Point mutations in a minibinder against a NifU N-terminal domain protein

The target is a NIF system FeS cluster assembly NifU N-terminal domain-containing protein from unclassified Candidatus Gracilibacteria: MNSNELIIAYSRNTPNKYRMEHPTISYVEDNRVCSDQVEVFLKIEDGKLTDFSFDGYMSIVATACVAITGEILASEQTPVDAILELDERFVFENIGDDISPRRRYASLIGLLAIKNAIRQWKGDDFREDFSDIEVEK

The starting design is an 82-residue minibinder: QSSKSESSKAELRALKRLARLVVFRLRSGESSEEVERELIRNHGSLEHVPFYVRELLSTAKSSGSDSEAVDRFIEAFEARQQ

The target site includes Met1, Glu5, Leu6, Ala9, Tyr10, Asn13 and Pro15 near the N-terminus, a helical stretch from Ile68 to Glu76, and Phe92 through Gly96. The binder initially meets it with helices 1, 2 and 4. All structures and binding effects here are computed, and would need testing in the laboratory. Each mutant is made from, and compared with, the baseline, the best design up to that point.

1. R17F is predicted to diminish binding. Binder Arg17, in helix 1, lies against target Asn94, Ile95 and Gly96, whereas the mutant cannot be placed reliably. A rigid ring may follow this surface less well than a long, flexible side chain.

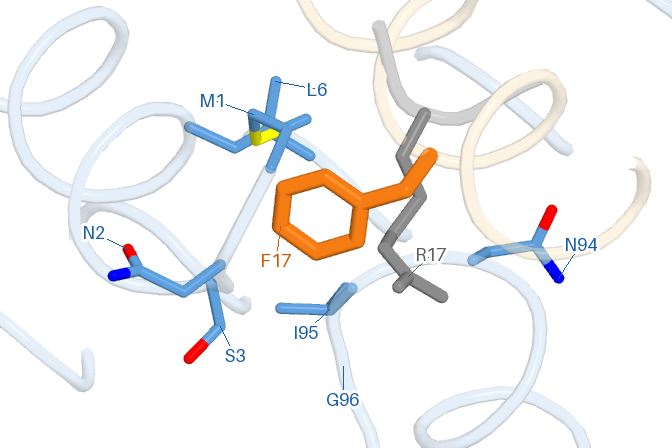
R17F overlaid on the earlier pose near target Asn94, Ile95 and Gly96, with the old side chain gray, the new one orange and target residues blue. These views use one predicted model apiece and draw its polar contacts as dashes; some don't hold up in repeat predictions, and the text doesn't count them.

2. H43N comes out ahead in the prediction and becomes the baseline. In binder helix 2, His43 touches target Met1 and hydrogen-bonds to Glu5. Asn43 keeps the bond but gives up the packing, so an amide may simply be a better fit beside this carboxylate.

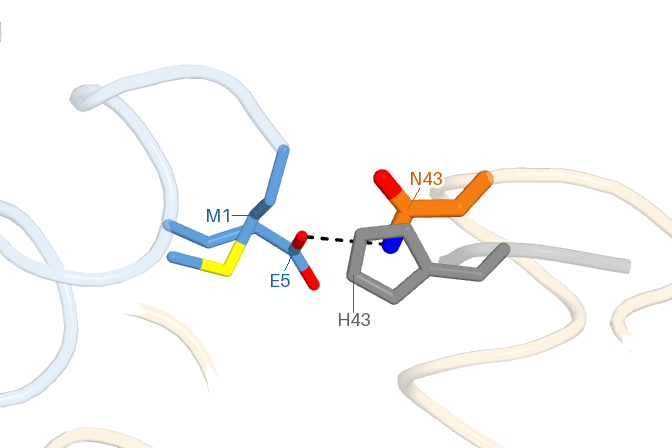
H43N with target Met1 and Glu5.

3. L39F is strongly disfavored by the calculation. Binder Leu39, in helix 2, only grazes target Glu5, and the mutant has no dependable binding mode. The larger ring could crowd Glu5 or disturb the binder's own helices.

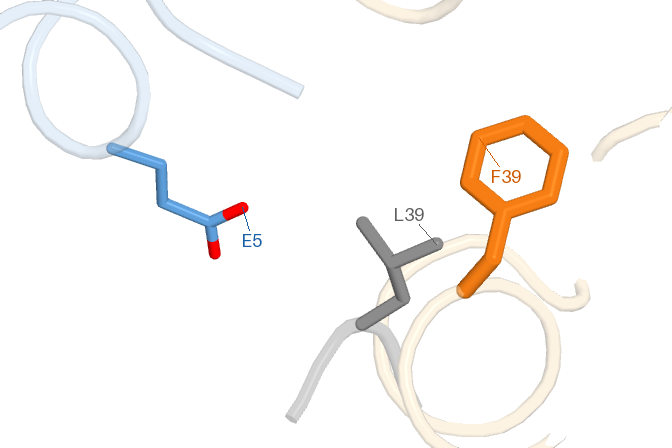
L39F with target Glu5.

4. R25F is much less likely to bind, by the model. Binder Arg25, in helix 1, makes marginal contact with target Glu5 and Ala9, and with phenylalanine the placement becomes uncertain. Positive charge near Glu5 may matter more than such light contact suggests.

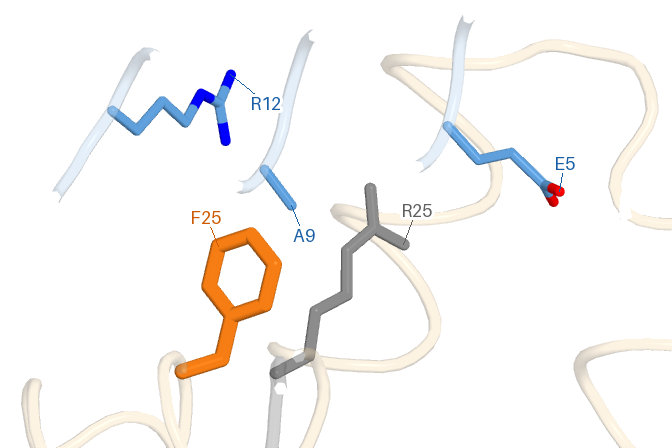
R25F with target Glu5, Ala9 and Arg12.

5. S67Y is expected to be a far weaker binder. In the baseline, Ser67 of binder helix 4 hydrogen-bonds to target Ser75, while the mutant yields no trustworthy complex. Tyrosine retains a hydroxyl but probably holds it too far out, on a ring too bulky for the space.

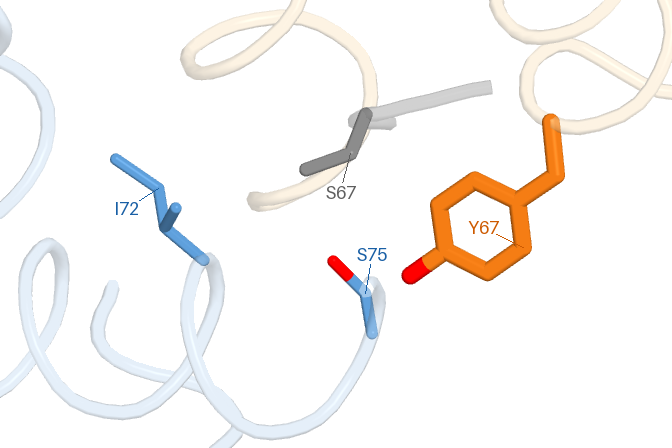
S67Y overlaid on the earlier pose near target Ile72 and Ser75.

6. R17S falls behind in the prediction. The binder adopts a different pose, in which Ser17 meets target Leu6 and Tyr10, bonding to the latter through its backbone, instead of reaching Asn94 and Ile95. Arginine's reach plausibly helps set the binder's orientation.

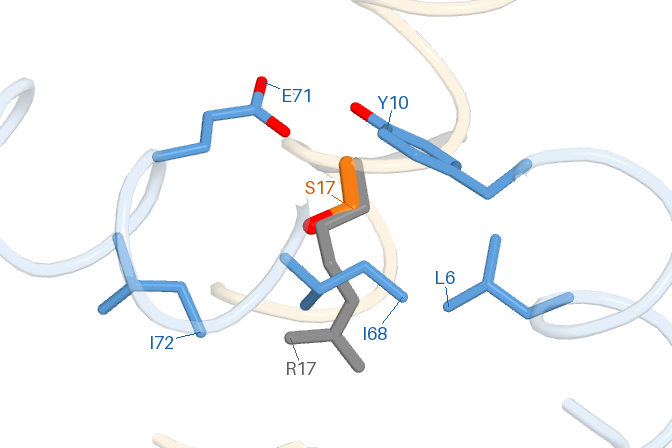
R17S with target Leu6 and Tyr10, the old binder overlaid on the new pose.

7. R20D is predicted to diminish binding sharply. Arg20, in binder helix 1, forms a salt bridge with target Glu71 and rests against Ile72, and the mutant cannot be positioned with confidence. Aspartate is probably too short for Ile72 and would repel Glu71.

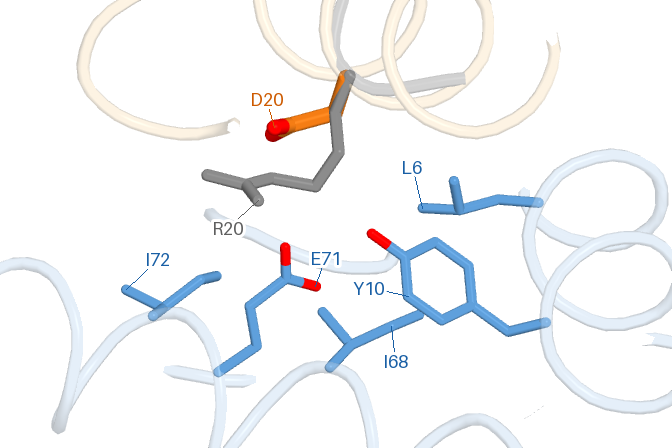
R20D overlaid on the earlier pose near target Glu71 and Ile72.

8. S67A is disfavored by the calculation. Binder Ala67 cannot keep the hydrogen bond to target Ser75. Its backbone bonds to target Glu71, and binder Lys16 gains a bond to target Asn94, but these apparently do not make up for the missing hydroxyl.

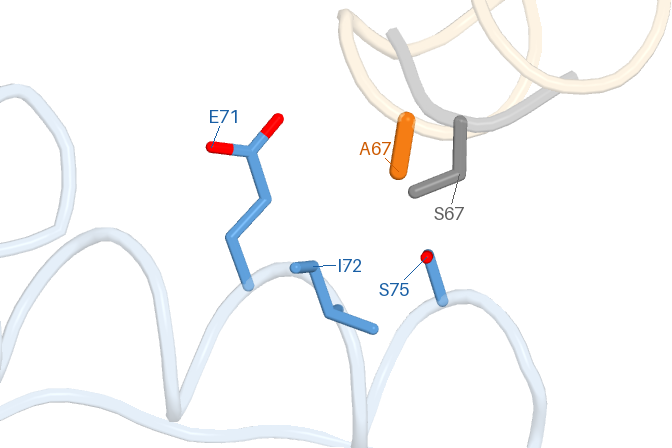
S67A with target Glu71, Ile72 and Ser75.

9. S28T is predicted to boost binding and joins H43N in the baseline. This helix 1 position trades a hydrogen bond with target Asn13 for packing against the same residue, and binder Lys16 gains a bond to target Asn94. Threonine's extra methyl group may give a closer fit.

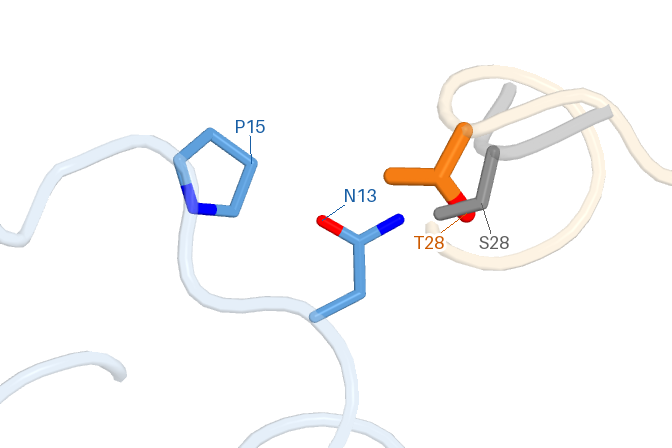
S28T with target Asn13 and Pro15.

10. S67A, now on the baseline containing Thr28, comes out far behind in the prediction. The bond to target Ser75 gives way to faint contact with Ser75 and Glu76. Binder Arg17 gains contact with target Asn94, but the Lys16–Asn94 and Arg17–Met1 bonds disappear, as does Arg20's contact with target Leu6. The serine hydroxyl may steady the wider interface.

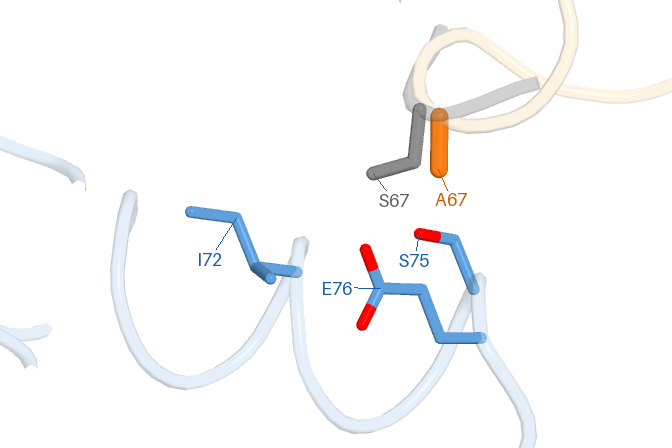
S67A with target Ile72, Ser75 and Glu76.

11. R17N is much less likely to bind, by the model. Here binder Arg17 bonds to the backbone of target Met1 while touching Ile95, and the mutant has no reliable placement. Together with the phenylalanine and serine mutants, this suggests that the position needs length as well as polarity.

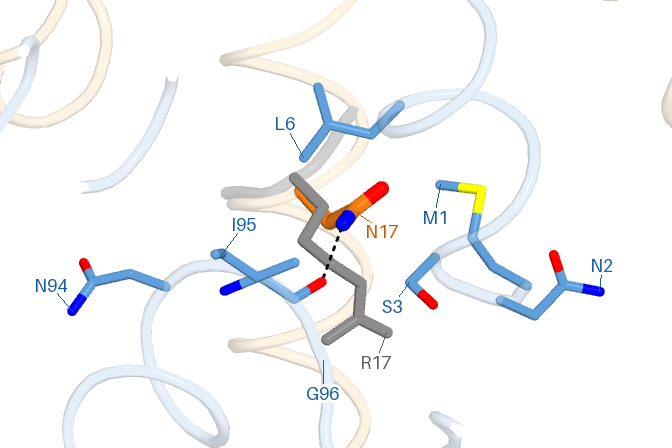
R17N overlaid on the earlier pose near target Met1, Asn94 and Ile95.

12. F24H is strongly favored by the calculation and is carried forward. Phe24, in binder helix 1, lies against target Ala9, Tyr10, Asn13 and Pro15. His24 still covers Ala9 and Tyr10, and adds hydrogen bonds to the backbone of Ala9 and Asn13. Binder Arg20 now touches and bonds to target Tyr10, and Arg17 meets Asn94, although the Lys16–Asn94, Arg17–Met1 and Leu18–Met1 contacts are lost. Imidazole likely suits this spot because it offers a flat face while satisfying backbone groups that a phenyl ring cannot.

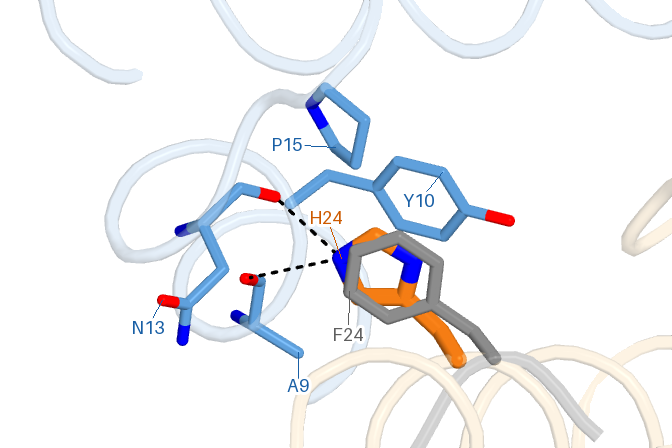
F24H with target Ala9, Tyr10, Asn13 and Pro15.

13. H48G leaves predicted binding essentially unchanged, and the baseline stands. Neither histidine nor glycine at this binder loop position stays in contact with the target, which probably explains the tolerance.

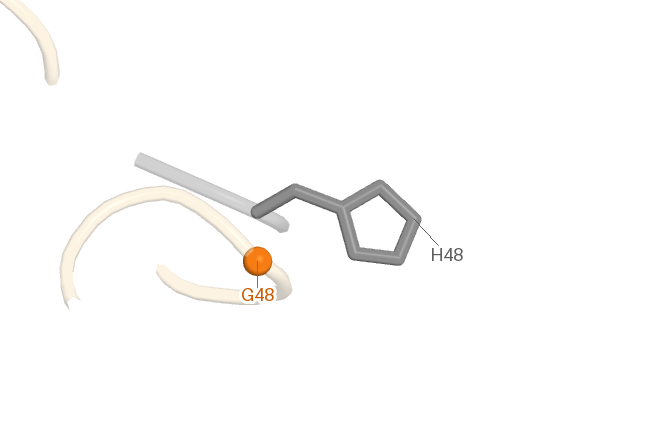
H48G, with no target residue close enough to show.

14. D66Q is expected to be a much weaker binder. Asp66, in binder helix 4, hydrogen-bonds to target Tyr10 and, through its backbone, to Glu71, whereas Gln66 merely leans against Glu71. The Arg20–Tyr10 and Ser65–Glu71 bonds and the Arg20–Leu6 contact also vanish, while binder Ser65 and Ser67 gain contacts with target Ser75. The short carboxylate seems to organize the network around Tyr10, despite the acidic Glu71 nearby.

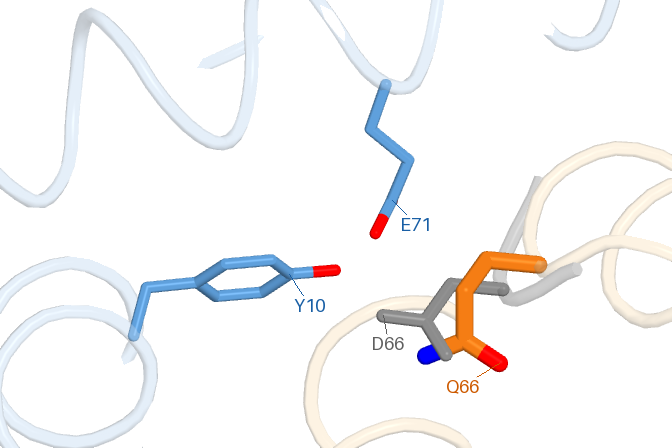
D66Q with target Tyr10 and Glu71.

15. S62T comes out level in the prediction and is not retained. This position in binder helix 3 makes no lasting target contact with either residue, so the added methyl presumably has little to act on.

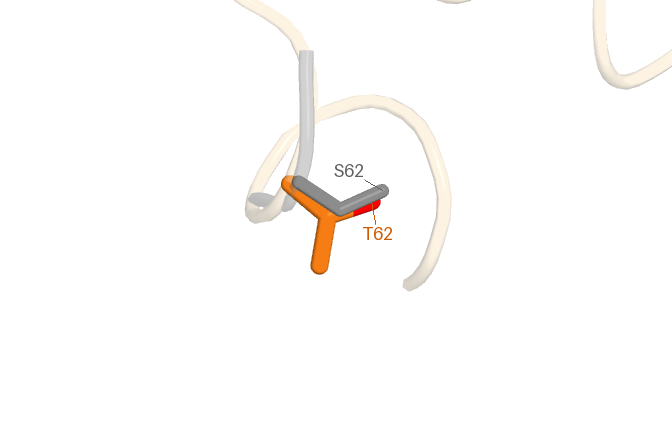
S62T, with no target residue close enough to show.

16. V23R is heavily disfavored by the calculation. Neither side chain at this helix 1 position engages the target consistently, so direct contacts do not explain the result. Binder Arg17 gains contact with target Met1, but Arg20 loses its bond to Tyr10, Ser65 and Ser67 lose bonds to Glu71, and Asp66 sits close to that like charge. A long, charged residue may disturb the binder's own packing.

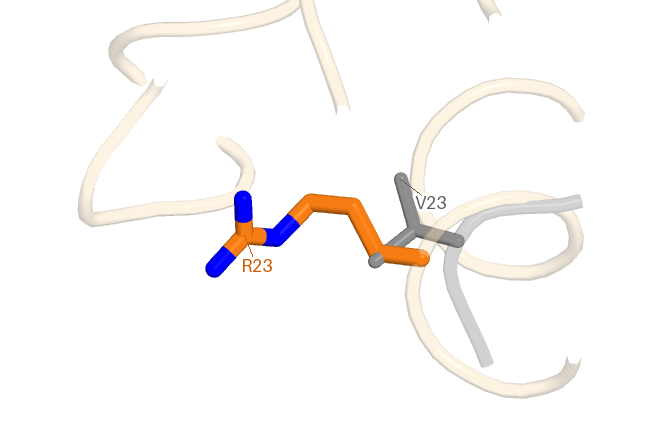
V23R, with no target residue close enough to show.

17. L21F is about as likely to bind as the baseline, by the model, and is not adopted. In binder helix 1, Phe21 keeps leucine's contacts with target Met1, Glu5 and Leu6 and extends to Ala9. New Arg17–Met1 and Arg25–Ala9 contacts may be offset by the loss of Arg17–Asn94 packing and the His24–Ala9 and Ser65–Glu71 bonds.

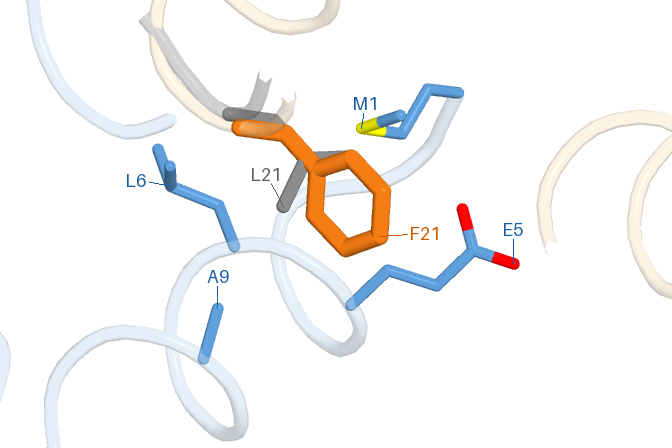
L21F with target Met1, Glu5, Leu6 and Ala9.

18. N43Q makes no appreciable difference to predicted binding, so Asn43 stays. In this baseline, binder Asn43 only brushes target Met1 and Glu5. The longer Gln43 bonds to Glu5 and the Met1 backbone and lies against Met1, yet these additions bring no computed advantage.

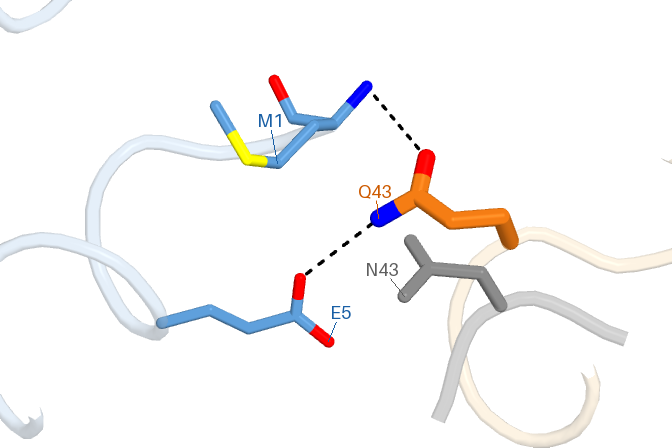
N43Q with target Met1 and Glu5.

The best design overall combines H43N, S28T and F24H. It has a confidently modelled interface and is predicted to bind far better than the starting design: QSSKSESSKAELRALKRLARLVVHRLRTGESSEEVERELIRNNGSLEHVPFYVRELLSTAKSSGSDSEAVDRFIEAFEARQQ

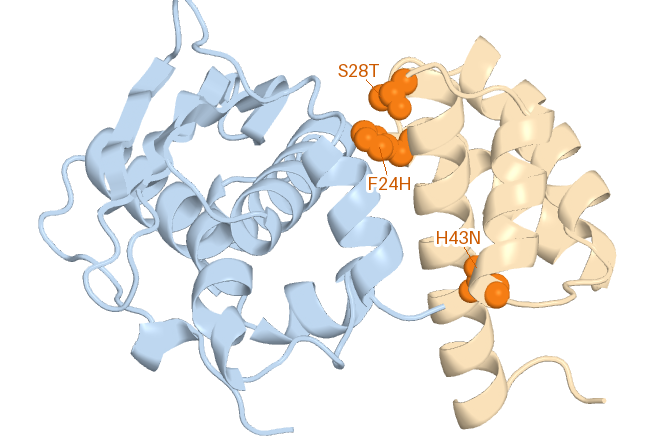
The final complex, with the target pale blue, the binder pale orange and the side chains that differ from the start as orange spheres.

The predictions favor an interface carried by binder helix 1. They call for a long, flexible arginine at position 17 to reach target Asn94 and Ile95, and another at position 20 to pair with Glu71 and lie along Leu6, Tyr10 and Ile72. Position 21 accepts leucine or phenylalanine against Met1, Glu5 and Leu6. Position 24 does best with a polar ring that bonds to the target backbone at Ala9 and Asn13, and position 28 with threonine against Asn13.

Around this helix, the calculations favor amides at binder positions 42 and 43 near target Glu5, and the small polar run of Ser65, Asp66 and Ser67 bonding to target Tyr10, Glu71 and Ser75. They disfavor aromatic rings at binder positions 17, 25, 39 and 67, short residues at 17, an acid at 20, arginine at 23, glutamine at 66 and removal of the Ser67 hydroxyl.